Side-chain edits in a minibinder against a peptidoglycan endopeptidase

The target was a peptidoglycan endopeptidase from Alphaproteobacteria.

Target sequence: MTLDPRLTPLRDGIASRTLEGVVAAEVYLDPKPLACVVPAAGIHRAPDAGSEQMDQLLFGELFDKLEEEANGWVWGQARRDGYVGFVPAAALGPVGPAPTHRISALRTYAFEGPSIKSRALGCYSMNSLVSVEATEGRLARVAGAGWMTLEHLTPIGAFAADPAGIAERFLGAPYLWGGRESIGLDCSGLVQAALFACGRACPRDTDQQAAMGSEIGRQAFGRGDLVFWKGHVAMGLDEDRIVHANGHHMMTFVEPLDEAITRIAAQGYGEPTGFRRP

Starting minibinder sequence: MPEFIDFKEFISLLMYLIPAEYNGIISYEEYVKLFKILYKLFLEYAKNNDEYDYETFYDDDDDDDDDKK

A model of the two together, with the target as the first chain:
């Protein structure tokens, strides 16, 4: 397999114009950028809610539409991590004002008015991208969402410094296959969420993440380093402990690395395949 | 410039290129030009190295279900 379908907007002889002159196709389509206008939307393998969620869009992230299905699904490509797949058309809308802030809290509510006693409209994840239009006291009016607590927002261009510290903040968040939001993450989604909060590039899936940074030995493993198994990844809190979202605990969990290594081997899933310093 | 790049190199460069456009460091037109160059270099590697295989998504495996145990 020479083409990675997760990063290659090509199907059934139809391709994004970004592939013209590189990959042969019968038809090339111009991508139309749209924005995620809901708190989070799944990127699915097929145009059907029952199909596998492979990734997500968070509020304010862009999705390049290539085709819209008759049943209300959009085939296209996420701009933030390059992921190709299907998103419900109802989750997408016109690109709004450029983001002014990112959500830096784990999660925050948007309120209907500039009062904490006003109706809550929705809950938004860390790493969402928002455009602050006005402030009133401690609340900020966010285009397309409502009033959010200003202290939960950080100006675009300012980032956290410590990915391990960010990942640890998700302790106890439920496991969600394909998830990268504060209330649902998978193993590689947790790593991506942590690195994005620090302004660092990160691909979506475990095998792609295994290509990041520098190979290191187990003895060099420490805070912020990654340990990989086939289909799994964890981040170091120090030389002895990891944080990871995993299917055994069904949540983001902190444990000794050696306990995880022993457990995974005992379950028949092998030894670590590598260590990386991203 | 090398005549081709392997999968790890392609992913690393692509993960640099995507956020550069997304954050406005380069234009969309510049992104498309650079993406085409990177992808051509990867395709030349893939053509000349039949052993490269797209490993990741043979996974009808329930690897994460294994972590449930």
């Amino acid at each position: 397999m020479t083409l990675d379908p997760r990063l290659t907007p090509l199907r059934d002889g139809i391709a994004s114009r970004t592939l013209e002159g590189v990959v042969a196709a019968e038809v090339y389509l111009d991508p139309k950028p749209l924005a995620c206008v809901v708190p989070a939307a799944g990127i699915h393998r097929a145009p059907d809610a029952g199909s596998e969620q492979m990734d997500q869009l968070l509020f304010g992230e862009l999705f390049d539409k290539l085709e819209e299905e008759a049943n209300g699904w959009v085939w296209g490509q996420a701009r933030r991590d390059g992921y190709v797949g299907f998103v419900p058309a109802a989750a997408l809308g016109p690109v709004g004002p450029a983001p002014t802030h990112r959500i830096s809290a784990l999660r925050t509510y948007a309120f209907e008015g500039p009062s904490i006693k006003s109706r809550a409209l929705g809950c938004y994840s860390m790493n969402s991208l928002v455009s602050v239009e006005a402030t009133e006291g401690r609340l900020a009016r966010v285009a397309g969402a409502g009033w959010m607590t200003l202290e939960h927002l950080t100006p675009i261009g300012a980032f956290a410094a410590d990915p391990a510290g960010i990942a640890e903040r998700f302790l106890g968040a439920p496991y969600l296959w394909g998830g990268r939001e504060s209330i649902g993450l998978d193993c590689s989604g947790l790593v991506q969420a942590a690195l994005f909060a620090c302004g660092r590039a990160c691909p979506r899936d475990t095998d792609q993440q295994a290509a990041m940074g520098s190979e290191i030995g187990r003895q060099a493993f420490g805070r912020g380093d990654l340990v990989f198994w086939k289909g799994h990844v964890a981040m170091g809190l120090d030389e002895d402990r990891i944080v990871h979202a995993n299917g055994h605990h069904m949540m983001t969990f902190v444990e000794p690395l050696d306990e995880a290594i022993t457990r995974i081997a005992a379950q028949g899933y092998g030894e670590p395949t590598g260590f990386r310093r991203p | 410039m090398p005549e081709f790049i392997d999968f790890k190199e392609f992913i690393s460069l692509l993960m640099y290129l995507i956020p550069a456009e997304y954050n406005g460091i380069i234009s969309y037109e510049e992104y498309v030009k650079l993406f085409k160059i990177l992808y051509k270099l990867f395709l030349e590697y893939a053509k000349n190295n039949d052993e490269y295989d797209y490993e990741t998504f043979y996974d009808d495996d329930d690897d994460d279900d294994d972590d449930k145990k």

All structures, gains, losses and neutral effects described here were computed, not measured.

Trial 1 made the edit F7Y in the binder's first helix and gave a predicted gain over the starting design. The phenylalanine had only grazed target D4 and D207, whereas the tyrosine lay against D4 and hydrogen-bonded to both D4 and R6. The added hydroxyl probably suited this charged stretch of the target's N-terminal loop. The variant became the reference, the design on which further edits were made and judged.

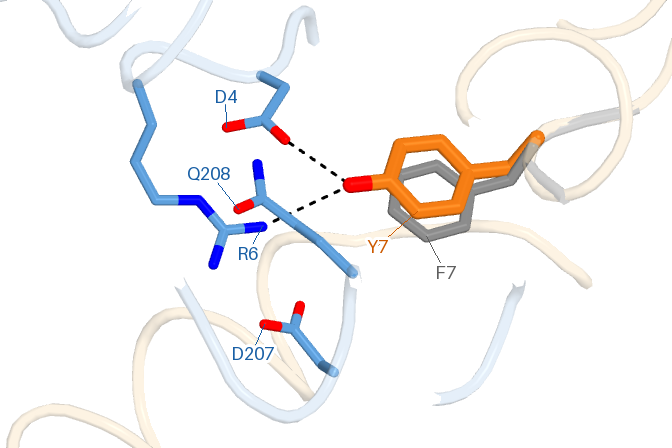
F7Y with target D4, R6, D207 and Q208, showing the old side chain in gray, the new one in orange and target residues in blue. Only one of the repeated predictions is pictured each time, with dashes for its possible hydrogen bonds; some don't hold up in repeat predictions, and the text doesn't count them.

Trial 2 introduced Y39K in the second helix, and the predicted effect was strongly negative. The tyrosine had rested against target L3, T8 and V22 and formed a hydrogen bond with T8. The variant could not be placed reliably, but a flexible, charged lysine was likely a poor substitute for a ring on this largely nonpolar patch. Y39 was retained.

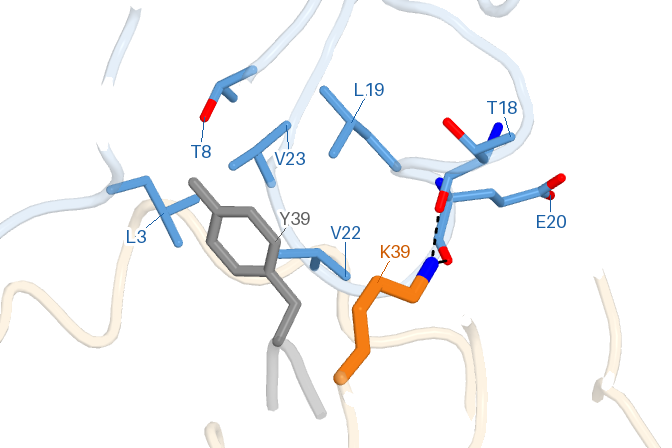
Y39K with target residues including L3, T8, L19 and V22.

Trial 3 combined K40V in the second helix with Y58L and K69R in the binder's tail, for a predicted loss. In the reference, K40 met target V22, Y58 lay against target R6 and R45, and K69 brushed target G231. Removing a ring from beside the arginines may have mattered, but the new binding mode was uncertain and no single edit could be blamed. None was kept.

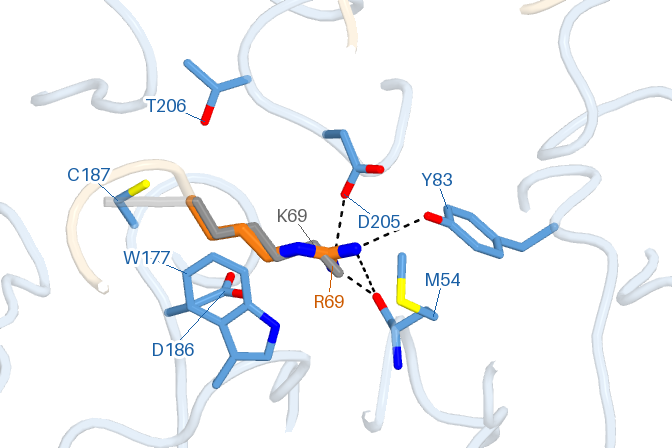
K69R with target residues including W177, C187 and D205.

In trial 4, I18V, L43I and K68R were together predicted to destabilize the complex severely. I18 in the first helix had contacted target R80, L43 in the second had contacted target V22, and K68 in the tail had skimmed target Y269. Although conservative, the helix edits shortened or rebranched side chains and may have spoiled their fit. No dependable structure was available to check this, and the reference stood.

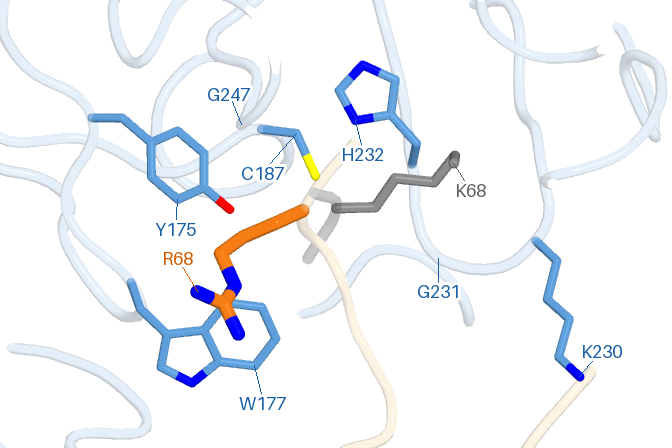
K68R with target residues including Y175, W177 and G247.

Trial 5 tested I11Y in the first helix and produced a large predicted loss. The isoleucine had sat against Q208 and A211 on a target helix. The variant's position was unresolved, though a bulky phenol plausibly did not fit a space suited to a compact aliphatic group. The edit was discarded.

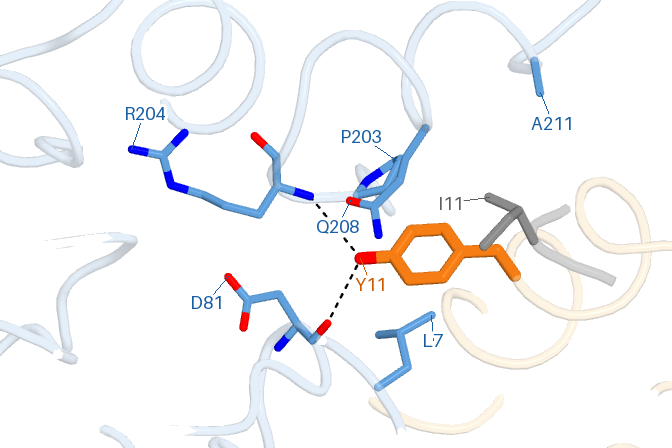
I11Y with target residues including P203, Q208 and A211.

Trial 6, A46R in the second helix, was predicted to be harmful. The alanine had made only marginal contact with target M1, so little packing stood to be lost. A long, charged side chain may have been unwelcome beside that methionine, although the arginine's contacts could not be established. The reference kept A46.

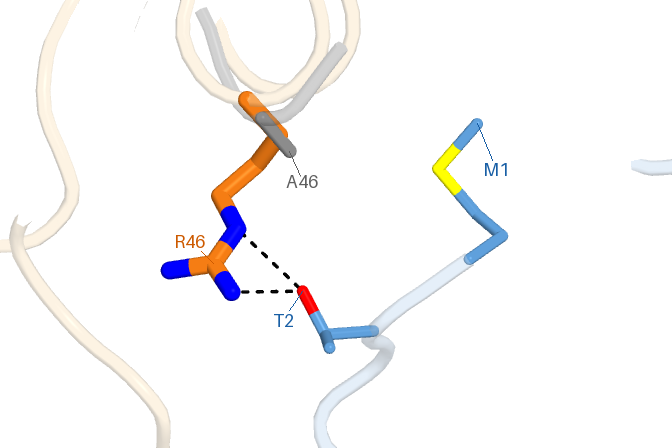
A46R with target M1 and T2.

Trial 7 placed F10I in the first helix, with a strongly negative predicted effect. The phenylalanine had scarcely reached target L7, and the variant had no well-defined placement, so the contacts did not explain the size of the loss. The ring may instead have supported the binder's own fold, and it was retained.

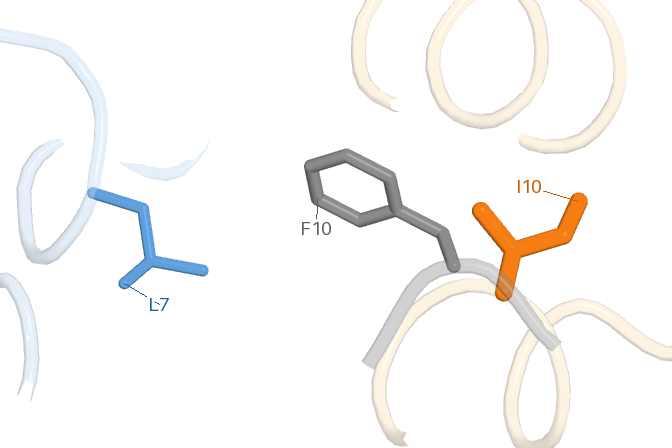
F10I with target L7.

In trial 8, Y22L in the first helix was predicted to stabilize the complex. The tyrosine had touched target R79, R80 and L129, while the leucine touched only R80. This narrower contact did not account for the gain, although leucine's greater preference for helices might have contributed. The variant became the reference.

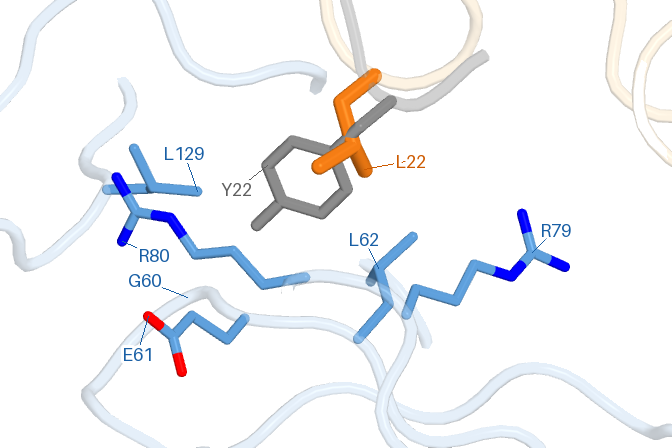
Y22L with target residues including R79, R80 and L129.

Trial 9 joined S12R and P19K in the first helix with Y54K in the tail, and the set was predicted to be helpful. The binder shifted on the target. K19 kept the proline's contact with target A201 and added a hydrogen bond to the backbone of target G199. R12, like the serine, only grazed target A211, and K54 gave up the tyrosine's packing against target T2, L3 and D4. Replacing a proline may also have made the helix more regular, but the contributions were not separated. All three edits were carried forward.

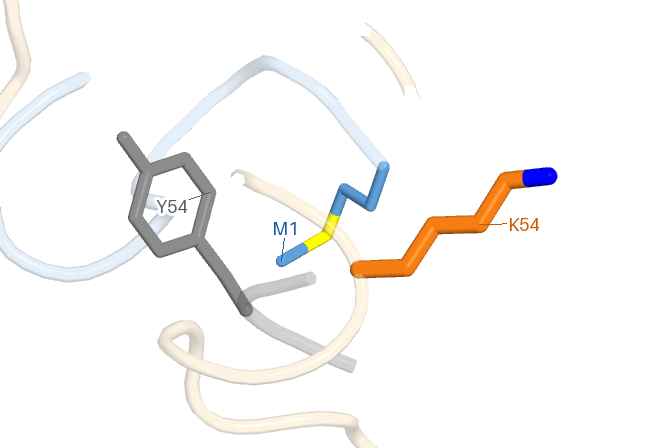
Y54K with target M1, the old binder superimposed on the new pose.

Trial 10 made K36R in the second helix and Y58W and K69N in the tail, and the predicted effect was about neutral. R36 kept the lysine's contact with target V22 and its hydrogen bond to the E20 backbone, adding others to the backbone of target R17 and T18. The ring at binder position 58 moved from target P5 and R45 to T2. N69 lost the lysine's packing against target W177 and its main-chain hydrogen bonds to G231 and H232. These changes may have offset one another, and the reference was unchanged.

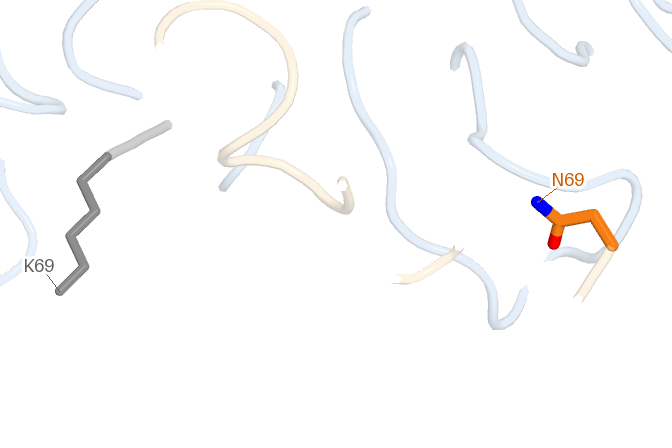
K69N, with the old binder superimposed on the new pose and no target residue near enough to draw.

A combination of L14V, E21I and K40Y in trial 11 gave a large predicted loss. On the first helix, L14 had leaned on target L7 and E21 had formed a salt bridge with target R79. On the second, K40 had met target V22. Isoleucine cannot form that bridge and valine has less reach than leucine, but without a trustworthy model of the variant these remained possible causes only. The edits were dropped.

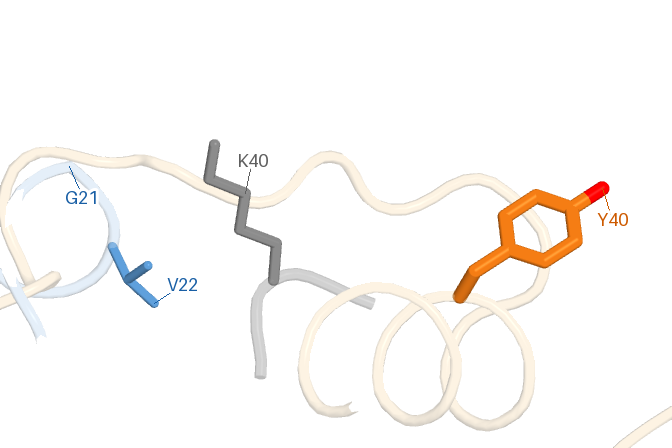
K40Y with target G21 and V22, the variant superimposed on the earlier pose.

Trial 12 combined L14F in the first helix with Y39F and A46L in the second, and the predicted effect was positive. F14 maintained contact with target L7. F39 stayed against target T8 and L19 but lost the hydrogen bond to T8 and the contacts with L3 and V22. L46 reached target M1, T2 and L3, where the alanine had lacked a stable partner. Elsewhere, binder Y16, F35 and F42 gained contacts with target A201, P9 and L3, respectively. Broader nonpolar packing probably outweighed the lost interactions, and the edits entered the reference together.

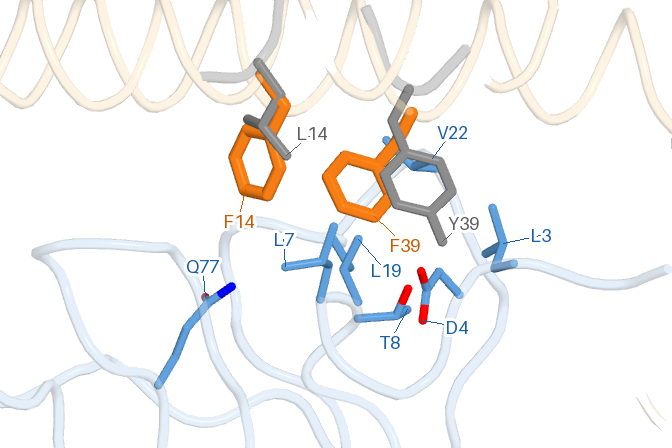
Y39F and L14F with target residues including L3, L7, T8 and L19.

Trial 13, P2K in the binder's N-terminal loop, was predicted to be harmless but brought no clear benefit. Neither residue engaged the target consistently, which probably explained the tolerance. At the other end of the binder, K69 lost its packing against target H232. The edit was not adopted.

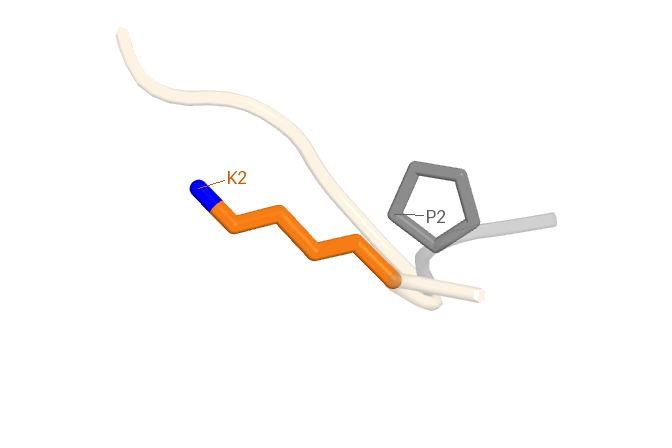
P2K, with no target residue near enough to draw.

In trial 14, E21D, K40P and F57L were predicted to be very harmful. E21 had paired with target R79, K40 had lightly touched target V22, and F57 in the tail had lain against target D207. No reliable arrangement emerged for the variant. Proline could have disrupted the second helix, the shorter aspartate could have strained the salt bridge, or the missing ring could have loosened the tail. The reference stood.

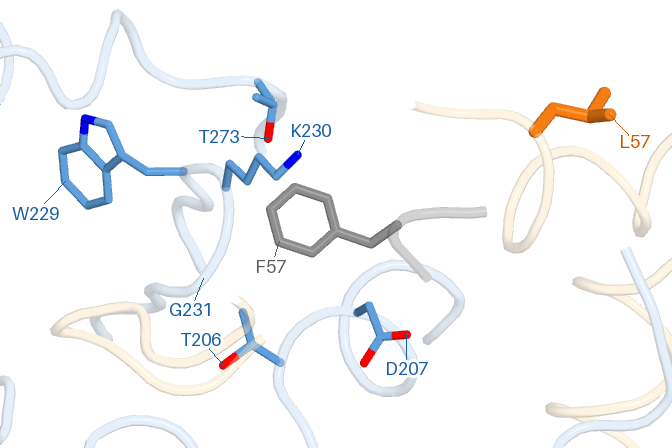
F57L with target residues including T206, D207 and W229, the variant superimposed on the earlier pose.

The best design came from trial 12 and carried F7Y, S12R, L14F, P19K, Y22L, Y39F, A46L and Y54K. Its interface was modelled with confidence, and its predicted gain over the start was large.

Final sequence: MPEFIDYKEFIRLFMYLIKAELNGIISYEEYVKLFKILFKLFLEYLKNNDEYDKETFYDDDDDDDDDKK

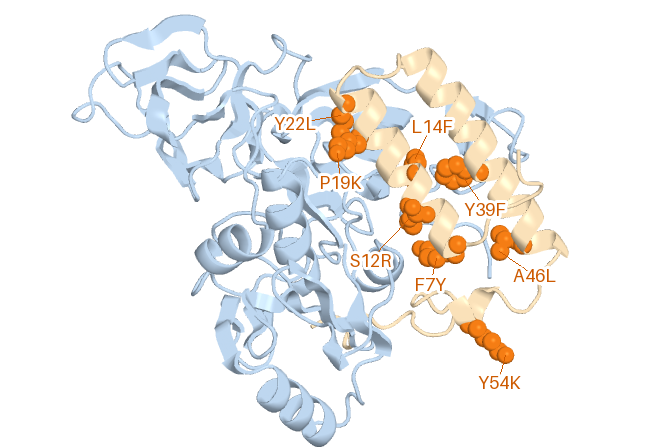
The final complex, with the target in pale blue, the binder in pale orange and side chains that differ from the start as orange spheres.

Overall, the predictions favored a binder that covered the target's N-terminal region with mostly nonpolar side chains. Single edits supported an aromatic ring at binder position 39 beside target T8 and L19, a tyrosine at 7 to hydrogen-bond with target D4 and R6, and a phenylalanine at 10. Beyond that region, they supported a compact isoleucine at 11 against target Q208 and A211 and a leucine at 22 beside target R80. Grouped edits gave less direct support for hydrophobic residues at 14, 18, 43 and 46, a lysine at 19 reaching the target backbone, and a glutamate at 21 paired with target R79. They also suggested that the ring at 39 needed no hydroxyl. The predictions disfavored positive charge at 39 or 46, a bulky ring at 11, isoleucine at 10 and, less certainly, proline within the second helix.